Designing a minibinder against a PsbP C-terminal domain-containing protein

The target is a PsbP C-terminal domain-containing protein from the FCB group of bacteria, possibly just one domain of it. Its site consists of strands and a helix bordered by loops, and the binder is a helical protein of 66 residues.

Target sequence: MRPGLRIALLLCSVIVLGCGEPEMGNLQGLGAITVRVPAAWKSEEPSSGMRKAQYLLAKQGEDKEDATLVVFYFGPSQGGSVKANLARWFGQFQQPDGRDSEAVAQVSSREVSGMPVTLVDVSGTYAPSAMGPMAPASSPRNGYRMLAAIVESPAGSYYFKLTGPEGTVDHWSDSFSHFVDSIKEKQTGG

Starting binder: QSRRRRRRFLRFFRRLRRRARNRRERRIIDRAIRELLSDGGGGFSPEDLFELLSQNEDLAQAYLQQ

In silico complex, binder last:
Amino acid sequence: MRPGLRIALLLCSVIVLGCGEPEMGNLQGLGAITVRVPAAWKSEEPSSGMRKAQYLLAKQGEDKEDATLVVFYFGPSQGGSVKANLARWFGQFQQPDGRDSEAVAQVSSREVSGMPVTLVDVSGTYAPSAMGPMAPASSPRNGYRMLAAIVESPAGSYYFKLTGPEGTVDHWSDSFSHFVDSIKEKQTGG
Amino acid sequence: QSRRRRRRFLRFFRRLRRRARNRRERRIIDRAIRELLSDGGGGFSPEDLFELLSQNEDLAQAYLQQ
Repeated sequence: MRPGLRIALLLCSVIVLGCGEPEMGNLQGLGAITVRVPAAWKSEEPSSGMRKAQYLLAKQGEDKEDATLVVFYFGPSQGGSVKANLARWFGQFQQPDGRDSEAVAQVSSREVSGMPVTLVDVSGTYAPSAMGPMAPASSPRNGYRMLAAIVESPAGSYYFKLTGPEGTVDHWSDSFSHFVDSIKEKQTGG
Repeated sequence: QSRRRRRRFLRFFRRLRRRARNRRERRIIDRAIRELLSDGGGGFSPEDLFELLSQNEDLAQAYLQQ
């Protein structure tokens, strides 16, 4: 009786441990916050000193490029963080019909672990070279999607920017949502 | 090309540093200079520098007008 019950409990424990890769990902510290990283995402060395973390999300179907998620943190913000960052991000996308990206983007707000979160979802032609004449010329990328989050922690805002081909970003969109929902303020002293 | 681009960015930020108007601008500019100087072998990211500058509208505007 007891050996069979212990085996059944172990099977249930294995099932729970194996459920949903986005929900059971590794805990990652990002300074003042922690997040759970989906196991299917590949951690990379940040390609600049301004990135807290960088992840590669594998391309899907016939897409030719992987999606990337970059985490930025610049210290305590002193205003203009949400509105200014939205305007900057919208400036990186061009709409085929010529409308402003702000007019077609989906922007929403919610609270995660007591912190305000602004969520952004926009698709279009991705042209980061529109960031001034000193930036290197690069080809616009048609059919791109950005999923982004601005998390206003007590220690300053964190910026999460997932970009890639629309079909690939669509594939990873649920895992991005779980990643953002997992964010917690790091516990100190207790 | 990367080395030449880095020097162009350094000249810009050093000029901007001399004209910085307050502590917030100086902090952002100094952070950008540190990023440009700390890259021993890898490329720096102009996109990341602009993400940093966008924390201050006047600095972002000055960058875009170069």

All structures and binding effects here are inferred by computation rather than observed. Replacements are always in the binder, and each mutant is built on, and compared with, the best design so far.

1. Summary for lysine in place of Gly40, asparagine in place of Gly43 and valine in place of Phe44: a large predicted improvement. This binder loop originally makes little contact. Now Asn43 hydrogen-bonds to the backbone of target Ser47, Lys40 grazes that serine, and Val44 packs against target Met50. Anchoring a floppy, glycine-rich loop plausibly helps, though no single replacement can take the credit. All three are carried forward.

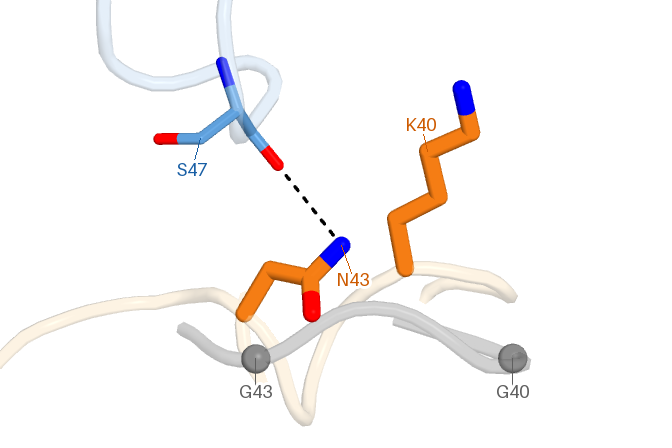
Lys40 and Asn43 near target Ser47, with the old binder laid onto the new pose, old side chains gray, new ones orange and target residues blue. These views use one predicted model apiece and draw its polar contacts as dashes; the discussion ignores those that don't recur across predictions.

2. Introducing alanine in place of Glu35, glutamate in place of Asp48 and glutamine in place of Phe50 is predicted to lower binding sharply. The mutant cannot be placed with confidence. Asp48 had hydrogen-bonded to target Ser48 and salt-bridged to target Arg51, while Phe50 lay against target Arg88 and Gln92. Glutamate keeps the charge but may be too long, and glutamine gives up the aromatic face.

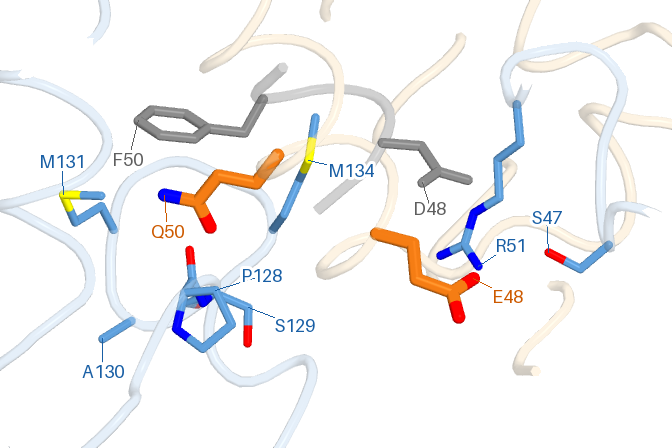
Glu48 and Gln50, laid onto the earlier pose, with target Ser47, Arg51 and Met131.

3. With isoleucine in place of Phe12, tyrosine in place of Glu51, tryptophan in place of Leu52 and methionine in place of Gln55, the binder likely ranks far below the best design so far. Tyr51 keeps the hydrogen bond to target Trp89 but cannot salt-bridge to target Lys161, although binder Glu47 picks up that lysine. Met55 loses the hydrogen bond to target Tyr159, while Ile12 and Trp52 keep their predecessors' partners. Greasier side chains seem a poor trade for these polar pairings.

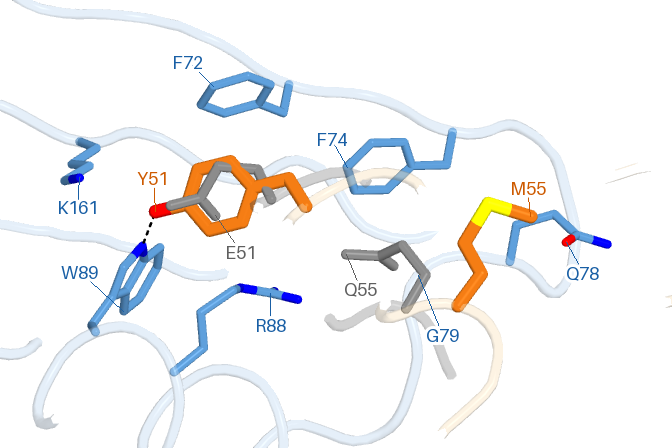
Tyr51 and Met55 with target Phe72, Phe74, Trp89 and Lys161.

4. Summary for glutamate in place of Gln61 and phenylalanine in place of Tyr63: a predicted setback. Tyr63 had rested on the target loop from Gly132 to Met134, and Gln61 had brushed target Arg88. Neither new side chain holds a steady contact, so a looser fit of the binder's last helix may be the cost.

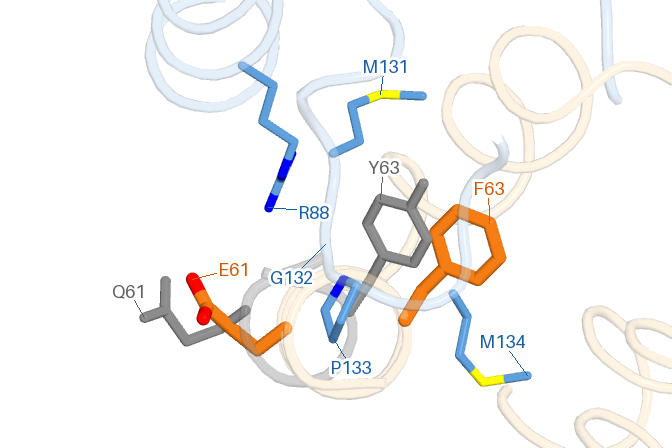
Phe63 and Glu61 with target Arg88 and Met131 to Met134.

5. Introducing alanine in place of Glu35, glutamate in place of Leu37, glycine in place of Asn43 and tyrosine in place of Phe50 is expected to weaken binding greatly. Gly43 gives up the hydrogen bond to target Ser47, and Ala35 loses target Gly49. Tyr50 stays on target Arg88 but trades Gln92 for Ala130. Position 37 makes no steady contact either way, so the lost loop anchor and the altered ring contacts are likelier causes.

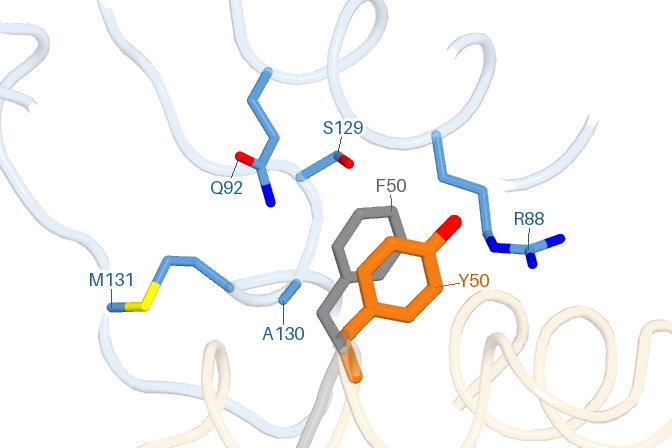
Tyr50 with target Arg88, Gln92 and Ala130.

6. With phenylalanine in place of Arg31, valine in place of Leu49, glycine in place of Ser54 and phenylalanine in place of Tyr63, the binder likely ranks above the best design so far. Phe31 packs on target Met50 and Phe74, a hydrophobic patch that arginine only skimmed, while Val49 eases away from Met50. Gly54 forms a backbone hydrogen bond to target Asn85, perhaps because it lets the helix approach more closely. Phe63 this time lies on target Met131 and Met134, so its fit evidently depends on context. All four are kept.

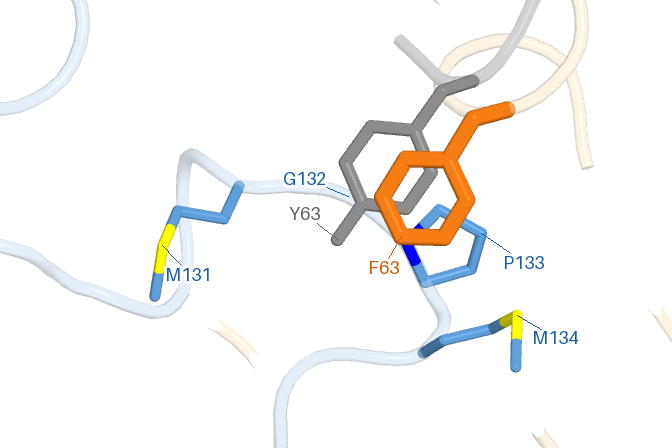
Phe63 with target Met131, Gly132, Pro133 and Met134.

7. Summary for glutamate in place of Ala32, glycine in place of Glu47, tyrosine in place of Asp48 and threonine in place of Leu53: a large predicted setback. No reliable pose emerges. Glu47 had hydrogen-bonded to target Gln92 and Tyr126 and paired with target Lys161. Removing it along with Asp48 strips acids from a region rich in basic partners, which probably matters more than the light contacts at 32 and 53.

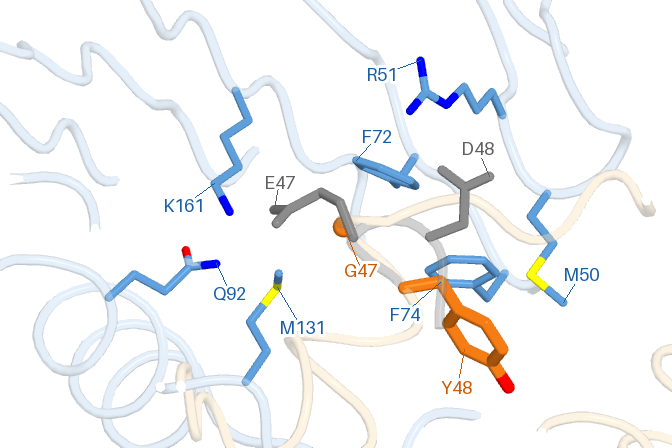
Tyr48 and Gly47, laid onto the earlier pose, with target Arg51, Gln92 and Lys161.

8. Introducing leucine in place of Asn43, glycine in place of Asp48, alanine in place of Phe50 and leucine in place of Phe63 is predicted to cut binding severely. The binder's position becomes uncertain. The side chains that held target Ser47 and Arg51 are gone, as are the rings on target Met131, so blame cannot be apportioned.

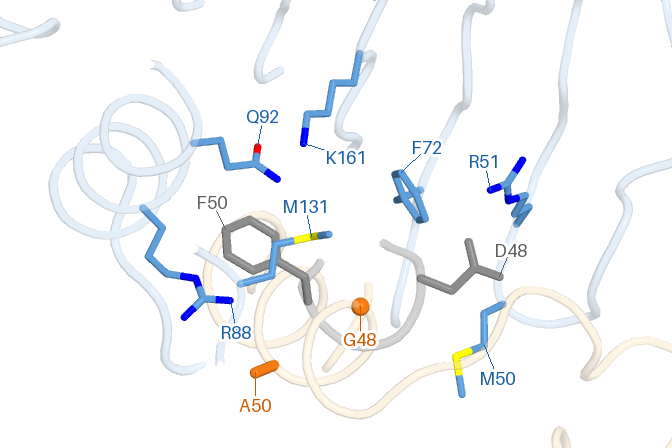
Ala50 and Gly48, laid onto the earlier pose, with target Arg51, Arg88, Gln92 and Met131.

9. With lysine in place of Phe31, leucine in place of Ala32, alanine in place of Val49 and tryptophan in place of Phe50, the binder likely ranks below the best design so far. Lys31 no longer packs on target Met50 and Phe74, though Leu32 reaches Met50 and Ala49 stays marginal. Trp50 keeps target Arg88 but loses the backbone hydrogen bond to it, along with target Gln92 and Met131. The larger ring seems to fit less well.

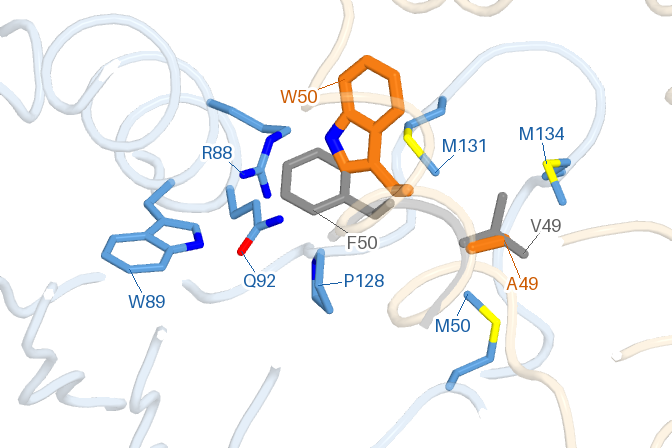
Trp50 and Ala49 with target Met50, Arg88, Gln92 and Met131.

10. Summary for leucine in place of Phe31, lysine in place of Glu35, tryptophan in place of Glu47 and methionine in place of Gly54: a major predicted setback. The model finds no convincing arrangement. Tryptophan cannot reproduce Glu47's pairing with target Lys161, and methionine may crowd the approach to target Asn85. The changes at 31 and 35, both beside target Met50, could also contribute.

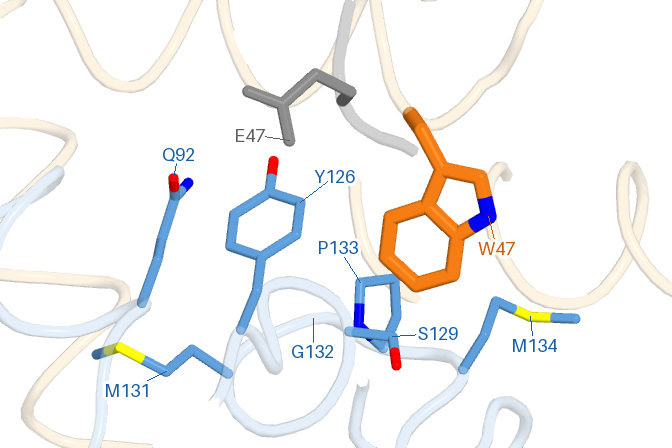
Trp47 with target Gln92, Tyr126 and Met131.

11. Introducing valine in place of Glu35, serine in place of Asp48, and tyrosine in place of both Phe50 and Phe63 is expected to lower binding steeply. Again the pose is unresolved. Serine is small and polar but lacks the charge to pair with target Arg51, and the added hydroxyls may suit target Met131 poorly.

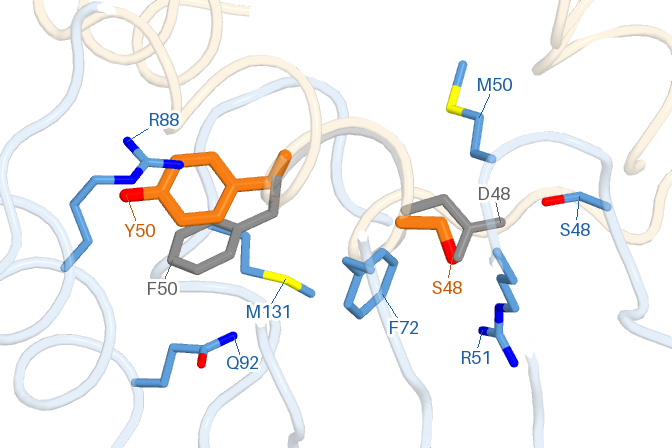
Tyr50 and Ser48, laid onto the earlier pose, with target Ser48, Arg51, Arg88 and Met131.

12. With tryptophan in place of Phe31, histidine in place of Asp48 and isoleucine in place of Gln55, the binder likely ranks far below the best design so far. It has no dependable pose. Histidine removes the acid facing target Arg51, and isoleucine cannot supply Gln55's hydrogen bond to target Tyr159. Every mutant lacking Asp48 loses its pose, which suggests a key role, although that replacement never comes alone.

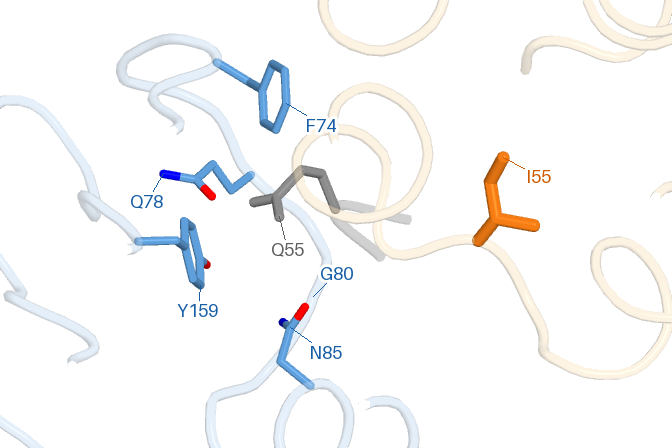
Ile55, laid onto the earlier pose, with target Phe74, Gly80 and Tyr159.

13. Summary for histidine in place of Asn43, leucine in place of Val44, histidine in place of Gly54 and serine in place of Asn56: a large predicted setback. His43 loses the hydrogen bond to target Ser47, and His54 leans on target Arg88 instead of bonding to Asn85. Leu44 keeps target Met50, while Ser56 has no steady partner. Binder Phe50 also loses its backbone bond to target Arg88, as though bulk at 54 displaces the helix.

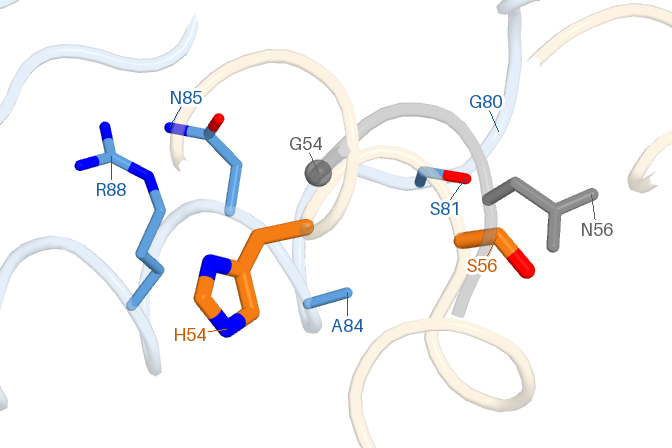
His54 and Ser56 with target Gly80, Asn85 and Arg88.

14. Introducing leucine in place of Phe9 and glutamate in place of Leu64 is predicted to raise binding. Leu9 packs on target Met134 just as phenylalanine did. Leu64 only grazed the target, whereas Glu64 salt-bridges to target Arg88 and packs on Met131. That new charge pair is the more obvious explanation, though it is not tested separately, and binder Glu47 loses its bridge to target Lys161. Both replacements are carried forward.

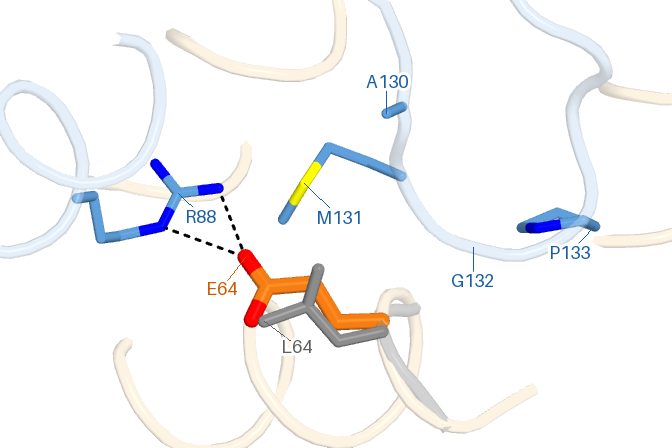
Glu64 with target Arg88 and Met131.

15. With glycine in place of Ala32 and aspartate in place of Asn56, the binder likely ranks far below the best design so far. It adopts a different pose. Asn56 had hydrogen-bonded to the backbone of target Gln78, but Asp56 merely brushes target Ser129, and Gly32 loses a faint contact with target Met50. Aspartate lacks the amide donor that bond may need, and glycine may loosen its helix.

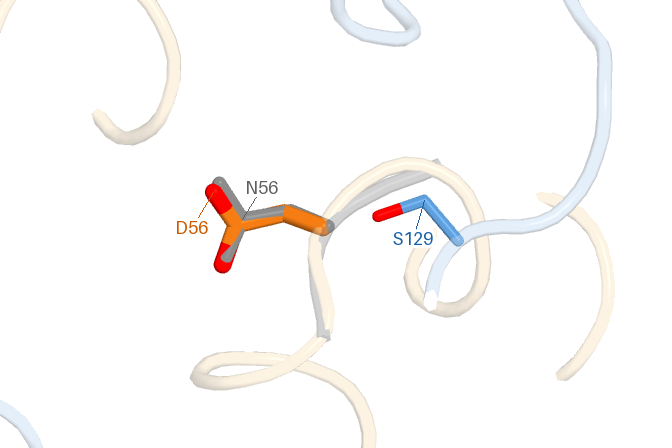
Asp56 near target Ser129, with the old binder laid onto the new pose.

16. Summary for glutamate in place of Arg24, aspartate in place of Asn56, proline in place of Glu57 and leucine in place of Ala60: a severe predicted setback. Glu24 and Asp56 both let go of target Gln78, and Pro57 loses the hydrogen bond to target Ser81 and the packing on Ala84. Leu60 stays on target Arg88. The binder's hold on this target loop appears to unravel.

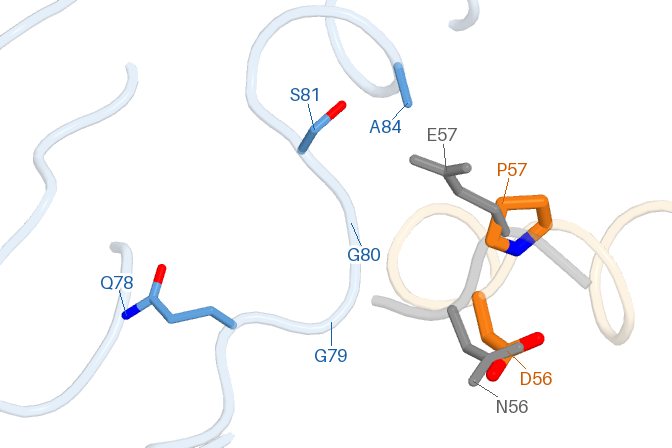
Pro57 and Asp56 with target Gln78, Ser81 and Ala84.

17. Introducing alanine in place of Arg8, valine in place of Phe50, proline in place of Leu53 and arginine in place of Glu64 is expected to reduce binding greatly. Val50 keeps the backbone bond to target Arg88 but loses the ring's packing. Arg64 forfeits the salt bridge and may be repelled by that same arginine. Positions 8 and 53 had little contact, though proline probably strains its helix.

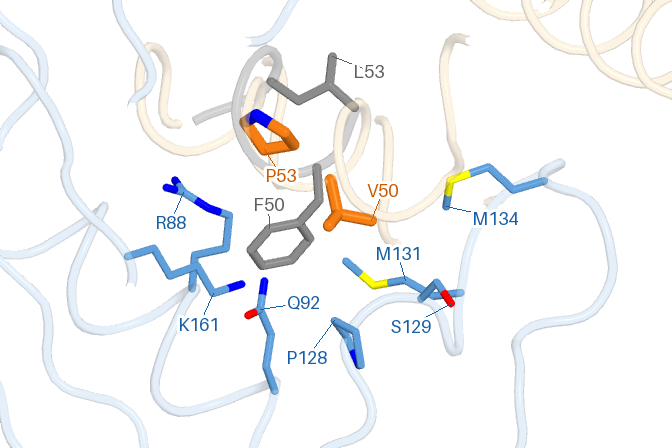
Val50 and Pro53 with target Arg88, Gln92 and Met131.

The best design overall is mutant 14, which also carries the replacements from mutants 1 and 6. It is predicted to bind far better than the starting design, with a confidently modelled interface.

Final binder: QSRRRRRRLLRFFRRLRRRARNRRERRIIDFAIRELLSDKGGNVSPEDVFELLGQNEDLAQAFEQQ

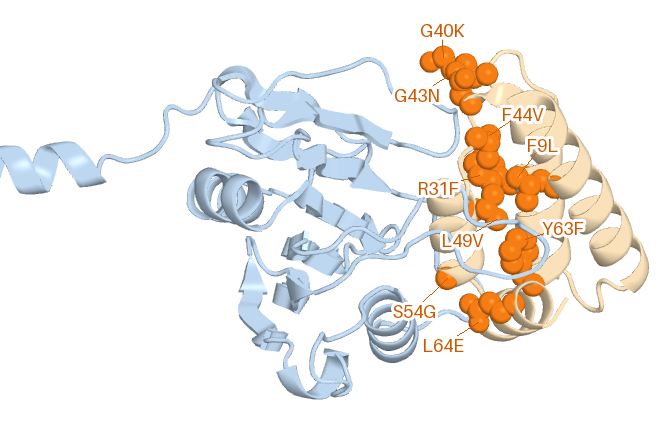
The final complex, with the target pale blue, the binder pale orange and side chains that differ from the start as orange spheres.

The predictions favor a binder that answers the target's basic residues with acids: Asp48 for target Arg51, Glu51 for target Lys161 and Glu64 for target Arg88. They favor hydrophobic cover for target Met50 and Phe74, from binder Phe31, Val44 and Leu52, and phenylalanine at 50 against target Arg88, Gln92 and Met131. Binder Leu9 and Phe63 cover target Met134. Polar anchors complete the fit, with Asn43 to target Ser47, Gln55 to target Tyr159, Asn56 to target Gln78 and Glu57 to target Ser81, while Gly54 bonds to target Asn85 through its backbone.

Since replacements always come in groups, individual preferences remain inferences. On that basis, the predictions argue against replacing Asp48 or Phe50 even with close relatives, adding bulk at 54, putting aspartate at 56 or positive charge at 31 or 64, and placing proline in the contacting helices.